# Tuning a minibinder against a 3'-5' exonuclease domain-containing protein

A cysteine lies at the heart of this site, on a strand whose backbone is available for pairing, beside a patch of leucines and phenylalanines. The target is a 3'-5' exonuclease domain-containing protein from Pentapetalae, possibly a single domain of it, and the binder is an 80-residue minibinder.

Target sequence: MLSKYSGRQTVVGLDNEWKPTFSSYTSNKSATLQLCIDNTCLIVQLFYLDEIPQTLKNFLANPNFTFVGVEVGEDILKLKNEYGLVCTSQVDIRDVAKTKWPGRFSRPGLKDLANEICGIYMPKPKHVCQSNWEAQVEYACIDAYASYKIGHKLLIEN

Starting binder: MKRIVIPLPKNGNVDEPVEQTIELSEDDELVLIVNFDKKGNISSIELYKYNKKTGRRKLIARREKAASIIDIWLALVKSS

The predicted pose of the binder on its target:
């Protein structure tokens, strides 16, 4: 399994969020990228960077890190299209969960997987006011964390 | 959950360092200090452990040129 790579494979929860506005359809560019390992989350304010740090590019492209999330390939495709960022290794944790327990899940979301697999309750975003992107960043760290915990459990612990 | 933000120059002022505090416990915190070059890229990063009871600050790590908050983040992960 991934852990038999002698510390070469590290699971990283990945999520990206964009600034919600009434014109969000025209500004669908990812605004932040959240990366989580264990209980430590790194937040990158992509929209506000003039240049993407080479160290971030190198980190995402490093095959020793496996980026996980629900439909994470769509997030990764947006990062590539919008910022030229390439993730070399990725795993959709919904797909892994459905393979591991056939028939148990229909079309689970992140909240369902976090609760069922890890016993984690994910609160609703503060939600009724989606125009506050700072609150969305705070909730997006929760998403990256949940993705990490699920991915770690599925890929590392069994 | 510890949160680390890759900072931007405050109000576009590249001469002013940006500081972040990360709580570790009731007694200890980490203080991350980031300096910028004239283009607004990170030129150096310093990480201190600060004891809130004694007021003492100990340098844990310093990075220069191509400074990587990613490397600091990964070091914190490995130390926990």
């Amino acid at each position: 399994m991934l852990s038999k790579y002698s510390g070469r494979q590290t699971v990283v929860g990945l999520d990206n969020e964009w600034k919600p506005t009434f014109s969000s359809y025209t500004s669908n560019k990812s605004a932040t990228l959240q990366l989580c390992i264990d209980n430590t989350c790194l937040i990158v304010q992509l929209f506000y960077l003039d240049e993407i740090p080479q160290t971030l590019k190198n980190f995402l492209a490093n095959p020793n890190f496996t980026f996980v999330g629900v439909e994470v390939g769509e997030d990764i495709l947006k990062l590539k299209n919008e910022y030229g960022l390439v993730c070399t290794s990725q795993v959709d944790i919904r797909d892994v969960a459905k393979t591991k327990w056939p028939g148990r899940f229909s079309r689970p979301g992140l909240k369902d997987l976090a609760n069922e697999i890890c016993g984690i309750y994910m609160p609703k975003p503060k939600h009724v006011c989606q125009s506050n992107w700072e609150a969305q960043v705070e909730y997006a760290c929760i998403d990256a964390y949940a993705s990490y915990k699920i991915g770690h459990k599925l890929l590392i612990e069994n | 959950m510890k949160r680390i933000v890759i900072p931007l120059p405050k109000n576009g002022n590249v001469d002013e360092p940006v500081e972040q505090t990360i709580e570790l416990s009731e007694d200890d915190e980490l203080v991350l200090i980031v300096n910028f070059d004239k283009k607004g890229n990170i030129s150096s990063i310093e990480l201190y452990k600060y004891n809130k009871k004694t007021g003492r600050r100990k340098l844990i790590a310093r990075r220069e040129k191509a400074a990587s908050i990613i490397d600091i983040w990964l070091a914190l992960v490995k130390s926990s």

Binding effects here are predictions: structures and outcomes alike are computed, not measured.

At the start, the binder's first strand pairs with the target backbone at Asn39, Cys41 and Ile43, while its helix rests against target Leu35, Ile37, Leu42, Leu56, Phe59 and Phe65. Each round mutates the running best, initially the starting binder, and is compared with it.

## Round 1: M1Y/N41L/V77T

Binder Met1 lies against target Cys141 and Tyr145, and Val77, in the binder's helix, touches target Ile37. Binder Asn41 is a loop residue with no steady contact.

The variant ranks lower and cannot be placed on the target with confidence. A bulky ring at position 1 or a hydroxyl at 77 may disturb nonpolar packing, but their effects cannot be separated.

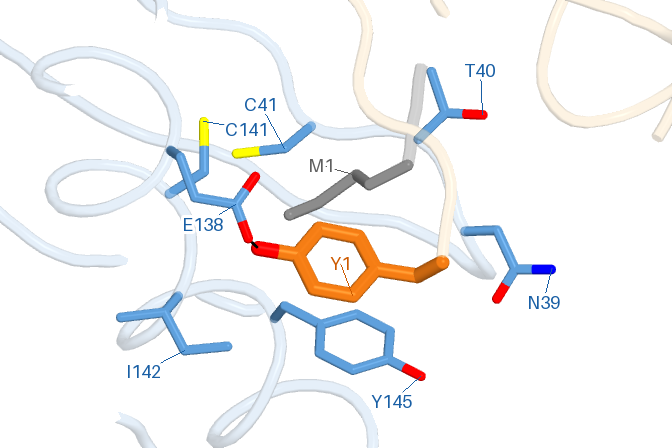
M1Y, with the old side chain gray, the new one orange and target residues, including Cys141 and Tyr145, blue. In every panel, a dashed line is a polar contact in that particular model; only those that persist from model to model count as bonds in the text.

## Round 2: M1Q

The binder's N-terminal methionine, which meets target Cys141 and Tyr145, becomes glutamine.

This single mutation ranks far lower, leaving no reliable pose. Glutamine has similar reach but ends in a polar amide, so this spot on the target helix probably prefers a nonpolar tip.

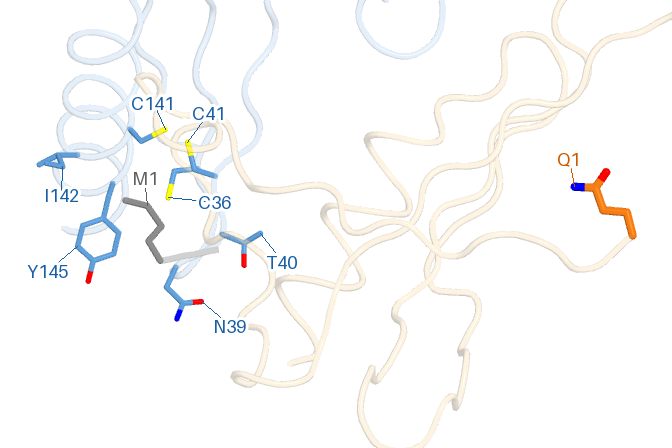
M1Q overlaid on the earlier pose, near target Cys141, Ile142 and Tyr145.

## Round 3: M1Q/R3E/I70L

M1Q now comes with two other mutations. Arg3, on the binder's first strand, touches target Ile43 and Cys141, and Ile70, in its helix, touches target Leu56 and Phe59.

The combination ranks lower, and its placement is uncertain. M1Q could account for the loss, though nothing shows why the drop is milder than with M1Q alone.

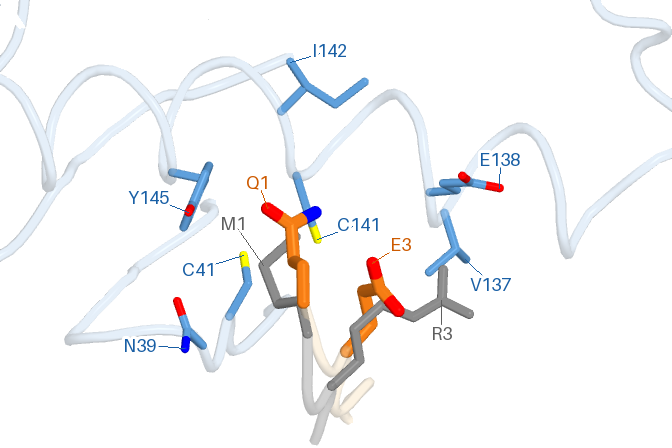
M1Q/R3E beside target Glu138, Cys141 and Tyr145.

## Round 4: K2L/L8Q/S68T

Binder Lys2 pairs its backbone with target Asn39 and Cys41 and leans on target Thr40. In the binder's loops, Leu8 touches target Tyr48, while Ser68 has no consistent partner.

The result ranks lower, with no dependable model of the complex. Leucine may suit the polar surroundings of position 2 poorly, or glutamine may give up useful packing at 8.

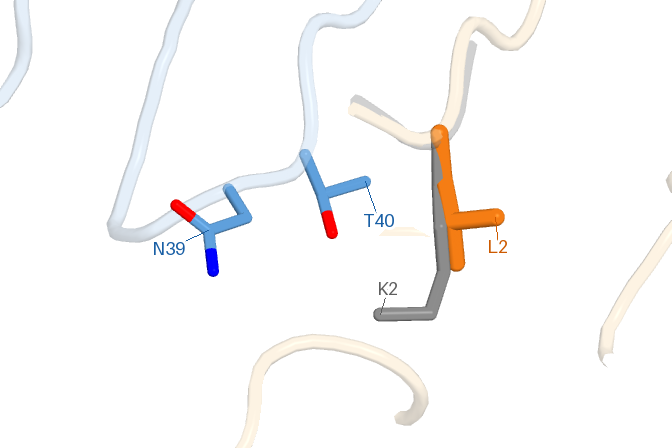
K2L next to target Asn39 and Thr40.

## Round 5: V77D

Aspartate replaces the binder helix's Val77, which rests on target Ile37.

It ranks lower, and no clear pose emerges. A carboxylate is costly to remove from water, and an isoleucine neighbour presumably offers nothing in return.

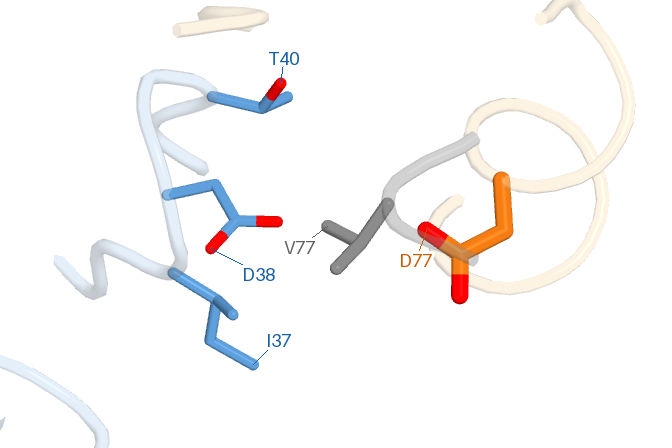
V77D overlaid on the earlier pose, with target Ile37, Asp38 and Thr40.

## Round 6: I6F

Binder Ile6, just past the first strand, makes a backbone hydrogen bond with target Ile43 and touches target Val44.

Phenylalanine ranks higher, and I6F enters the running best. Phe6 reaches target Leu49 and pairs its backbone with target Gln45 as well as Ile43. Binder Pro7 also gains a backbone hydrogen bond to that glutamine, and binder Arg3 meets target Glu138, although binder Leu8 leaves target Tyr48. The larger ring plausibly settles this segment where the strand pairing can extend.

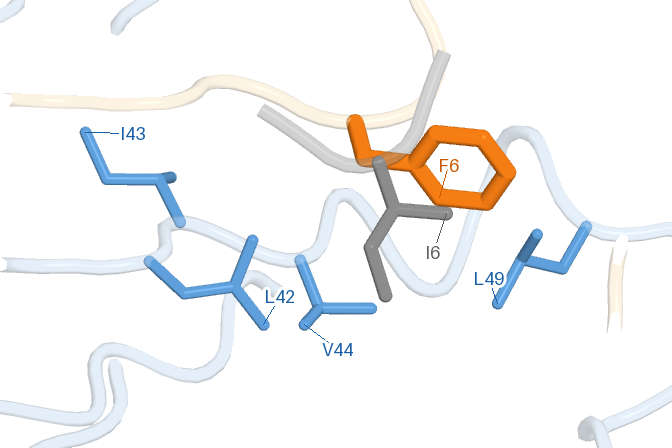
I6F among target Leu42, Ile43, Val44 and Leu49.

## Round 7: P7L

In the binder's loop, Pro7 hydrogen-bonds through its backbone to target Gln45 and sits against target Gln45, Tyr48 and Leu49.

With leucine, the design ranks lower. The pose shifts: Leu7 contacts target Ile43, Gln45 and Trp133, and binder Arg3 gains a salt bridge to target Glu138, but binder Met1 loses target Tyr145 and binder Lys2 loses its pairing with target Asn39. Proline's rigidity may help keep the whole segment aligned.

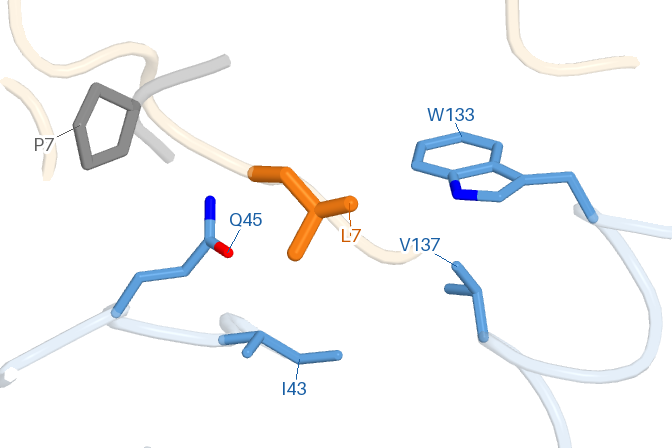
P7L with target Ile43, Gln45 and Trp133, the old binder overlaid on the new pose.

## Round 8: R3Q/I4P/F6A

Binder Arg3 touches target Val137, Glu138 and Cys141. Binder Ile4 pairs with target Cys41 and Ile43 and covers Leu42, while binder Phe6 pairs with target Ile43 and Gln45 and reaches Leu49.

Together these mutations rank far lower and yield no trustworthy pose. Proline lacks the amide hydrogen used in strand pairing, and alanine removes the ring at position 6. Both are plausible causes, though no mutation is isolated.

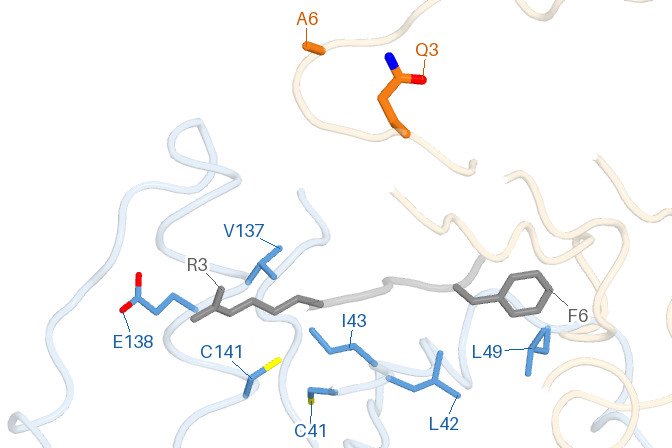
R3Q/F6A overlaid on the earlier pose, with target Leu49, Glu138 and Cys141.

## Round 9: I70R

Arginine takes the place of Ile70, where the binder's helix meets target Thr55, Leu56 and Phe59.

The design ranks far lower, and its position on the target is unresolved. The likely problem is a long, charged side chain pushed into a largely hydrophobic patch.

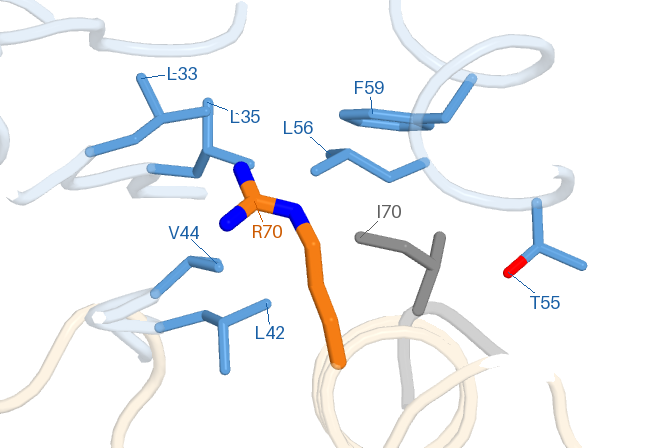
I70R overlaid on the earlier pose, facing target Thr55, Leu56 and Phe59.

## Round 10: I4L

Binder Ile4, paired with target Cys41 and Ile43 and lying on Leu42, becomes its isomer leucine.

The ranking is about the same, so Ile4 stays. Leu4 keeps the same backbone bonds and packing, suggesting that the exact branching matters little here.

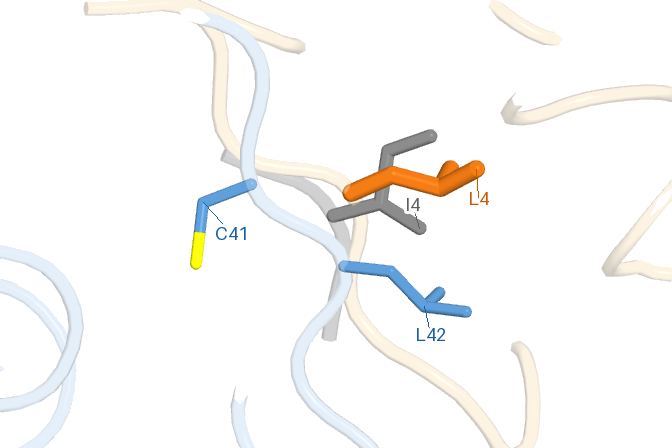
I4L against target Cys41 and Leu42.

## Round 11: I4K

The same binder isoleucine, over target Leu42, now becomes lysine.

Lysine ranks far lower, without a credible pose. Since leucine is tolerated and lysine could make the same backbone bonds, the cost probably comes from burying a charge.

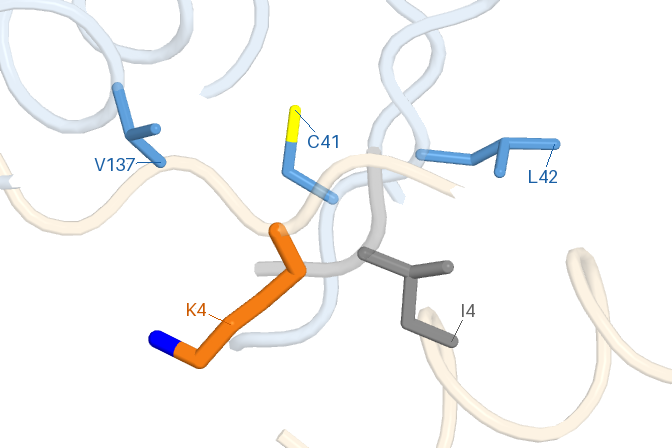
I4K overlaid on the earlier pose, near target Cys41 and Leu42.

## Round 12: R3K/W73F/L76I

Binder Arg3 lies against target Val137, Glu138 and Cys141. In the binder's helix, Trp73 contacts target Leu35, Cys36, Ile37, Leu42 and Phe59 and hydrogen-bonds to the backbone of target Thr40, a residue that binder Leu76 also touches.

This variant ranks far higher, and all three mutations join I6F in the running best. Lys3 forms a salt bridge with target Glu138, Phe73 fits against target Ile37, Thr40, Cys41 and Leu42, and Ile76 only grazes that threonine. Binder Lys2 adds a hydrogen bond to target Asn39, and binder Phe6 gains target Val44 and Pro53, while binder Val5 loses target Ile43 and Gln45.

The smaller ring may seat the helix better, and the charge pair may steady the strand, but no single mutation can take the credit.

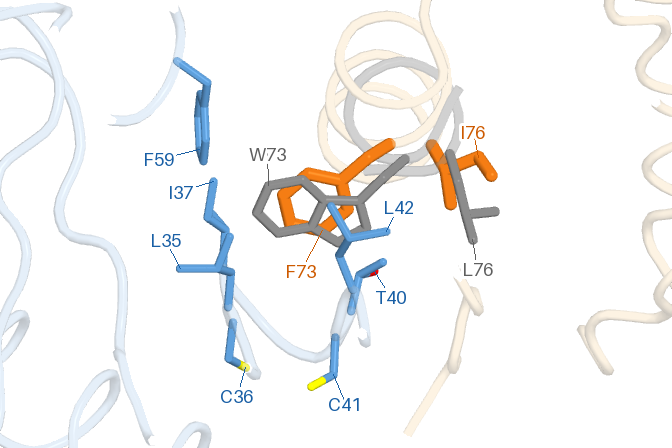
W73F/L76I with target Ile37, Thr40, Leu42 and Phe59.

## Round 13: K3R/L24R/S80N

Binder Lys3 bridges to target Glu138 and touches target Cys141. The binder's loop residue Leu24 has no steady contact, and its terminal Ser80 just brushes target Asn39 and Thr40.

The variant ranks about level and is not kept. Arg3 still packs but lacks the salt bridge, Arg24 forms one with target Glu134, and Asn80 remains peripheral. Binder Lys2 loses its extra hydrogen bond to target Asn39, while binder Ser68 gains one to target Thr55. Gains and losses may cancel.

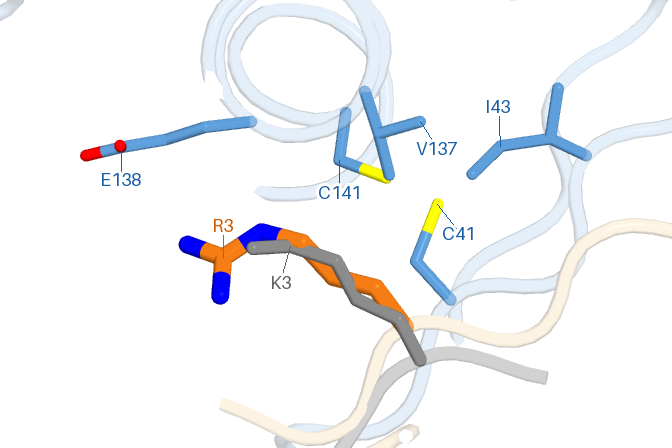
K3R beside target Val137, Glu138 and Cys141.

## Round 14: S25D

Aspartate replaces Ser25, a binder loop residue with no lasting target contact.

The ranking is essentially unchanged, and the running best stands. Asp25 finds no partner either, so its charge probably stays in solvent.

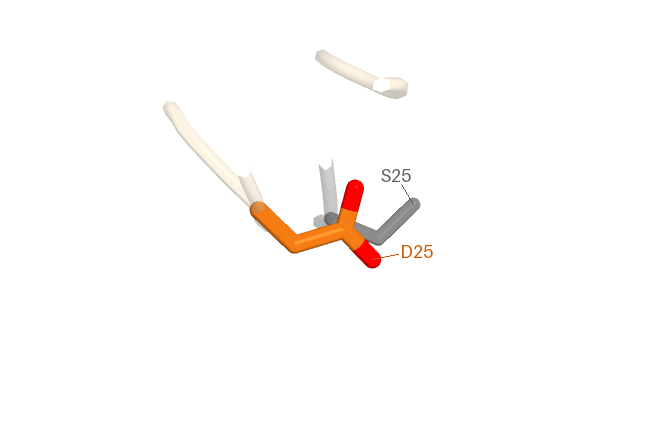
S25D, with no target residue near enough to draw.

## Round 15: K2R

Binder Lys2 pairs with target Asn39 and Cys41, rests on Thr40 between them, and makes an additional hydrogen bond to that asparagine.

Arginine ranks lower despite carrying the same charge. The pairing and packing survive, but the additional bond disappears. That may contribute, although round 13 loses the same bond without a net cost.

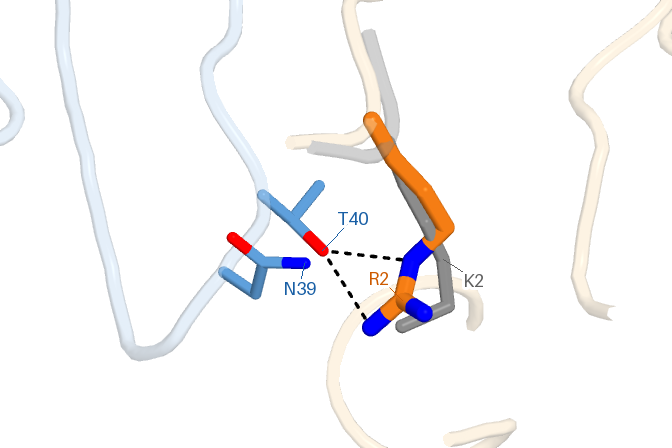
K2R alongside target Asn39 and Thr40.

## Round 16: E29L/E46D/A67K

Glu29 and Glu46 lie in the binder's third and fourth strands, and Ala67 in a loop before its helix. None steadily contacts the target.

The trio ranks lower. The new residues also stay off the target, while target Asn39 gains contact with binder Met1 and loses the extra bond from binder Lys2. These contacts explain little; an effect on the binder's own fold is possible, as aspartate suits strands poorly.

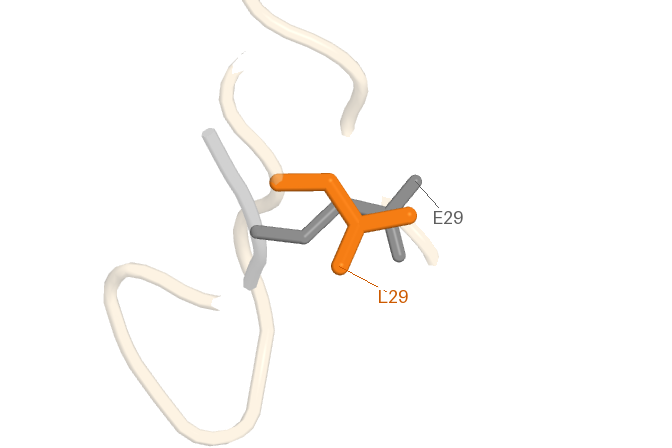
E29L, with no target residue in drawing range.

## Round 17: E23G

Glu23, in the binder's second strand and without a regular target partner, becomes glycine.

The two designs rank about equally, and Glu23 is retained. Gly23 makes no steady contact, and any added flexibility appears tolerated.

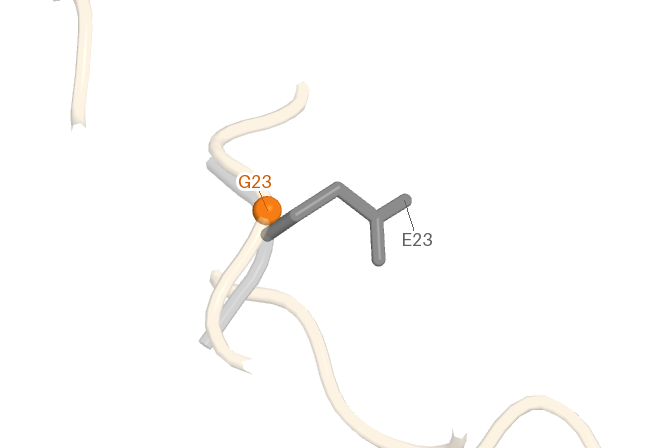
E23G, too far from the target for its residues to be drawn.

## Round 18: K3R/E46D/E64K

Binder Lys3 contacts target Cys141 and forms the salt bridge with target Glu138. Binder Glu46, in a strand, and Glu64, in a loop, have no stable contacts.

This set ranks far lower, and the complex cannot be modelled with confidence. K3R may again remove the salt bridge, now without Arg24 to compensate, and E46D recurs from another lower-ranking variant. Neither is tested alone, and E64K could also contribute.

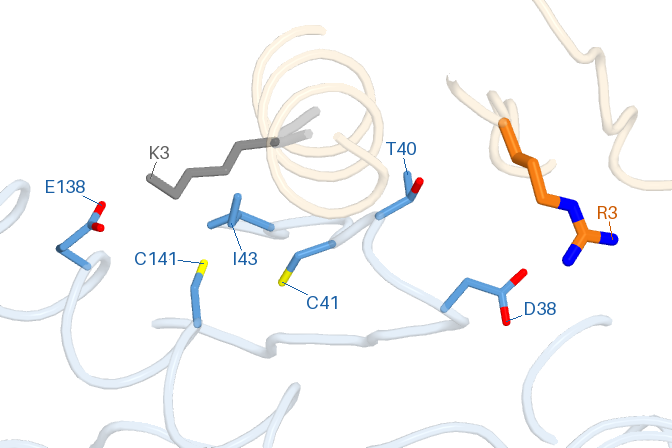
K3R overlaid on the earlier pose, with target Ile43, Glu138 and Cys141.

## Round 19: I4N/L8S/L74I

Binder Ile4 covers target Leu42 within the paired strands, binder Leu8 touches target Gln45 and Leu49, and the binder helix's Leu74 meets target Phe59 and Phe65.

The variant ranks far lower and has no well-defined pose. A polar residue at position 4 is a likely cause, echoing I4K, but the shorter side chain at 8 and altered branching at 74 may add to it.

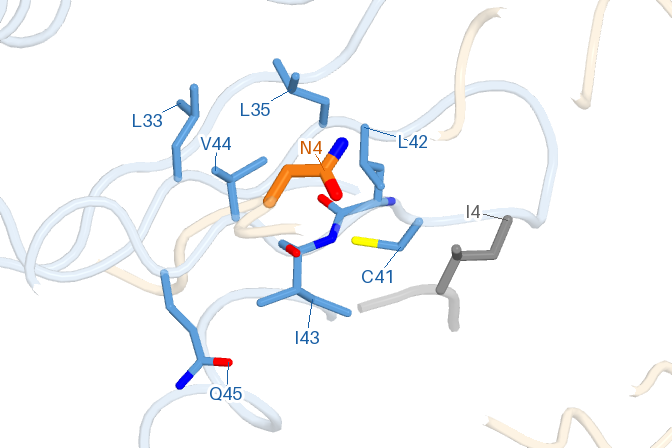
I4N overlaid on the earlier pose, among target Cys41, Leu42 and Ile43.

## The final design: R3K/I6F/W73F/L76I

The overall best is the design from round 12, which ranks far higher than the start and has a confidently predicted interface.

Final binder: MKKIVFPLPKNGNVDEPVEQTIELSEDDELVLIVNFDKKGNISSIELYKYNKKTGRRKLIARREKAASIIDIFLAIVKSS

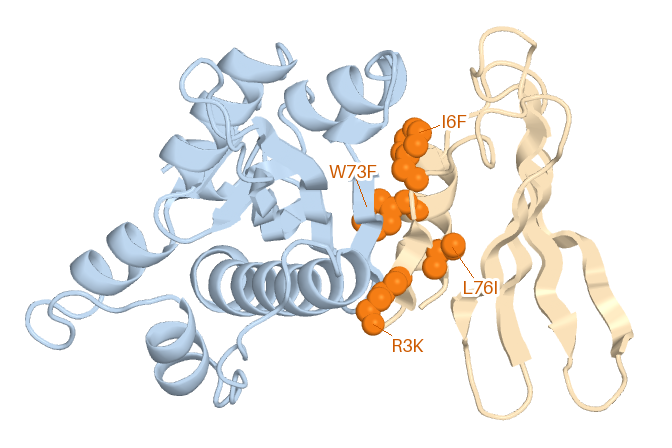
The whole final complex, with the target pale blue, the binder pale orange and the R3K/I6F/W73F/L76I side chains as orange spheres.

## What this target wants from a binder

The predictions favor a binder strand paired with the target backbone from Asn39 to Ile43. Along the binder, they favor methionine at 1 against target Cys141 and Tyr145, lysine over arginine at 2, and isoleucine or leucine at 4 over target Leu42. Phenylalanine is preferred to isoleucine at 6, and proline to leucine at 7.

On the binder's helix, they favor a nonpolar face of Ile70, Phe73, Leu74 and Val77, covering target Ile37, Leu42, Leu56, Phe59 and Phe65. Binder Phe73, Ile76 and Lys3, with its salt bridge to target Glu138, are supported only as a group.

For predicted binding, the clearest things to avoid are glutamine at binder position 1 and charged side chains at 4, 70 or 77. Proline or asparagine at 4 is also suspect. Single mutations away from the interface, at 23 and 25, make little difference, but the loss with E29L/E46D/A67K suggests that residues off the target can still matter.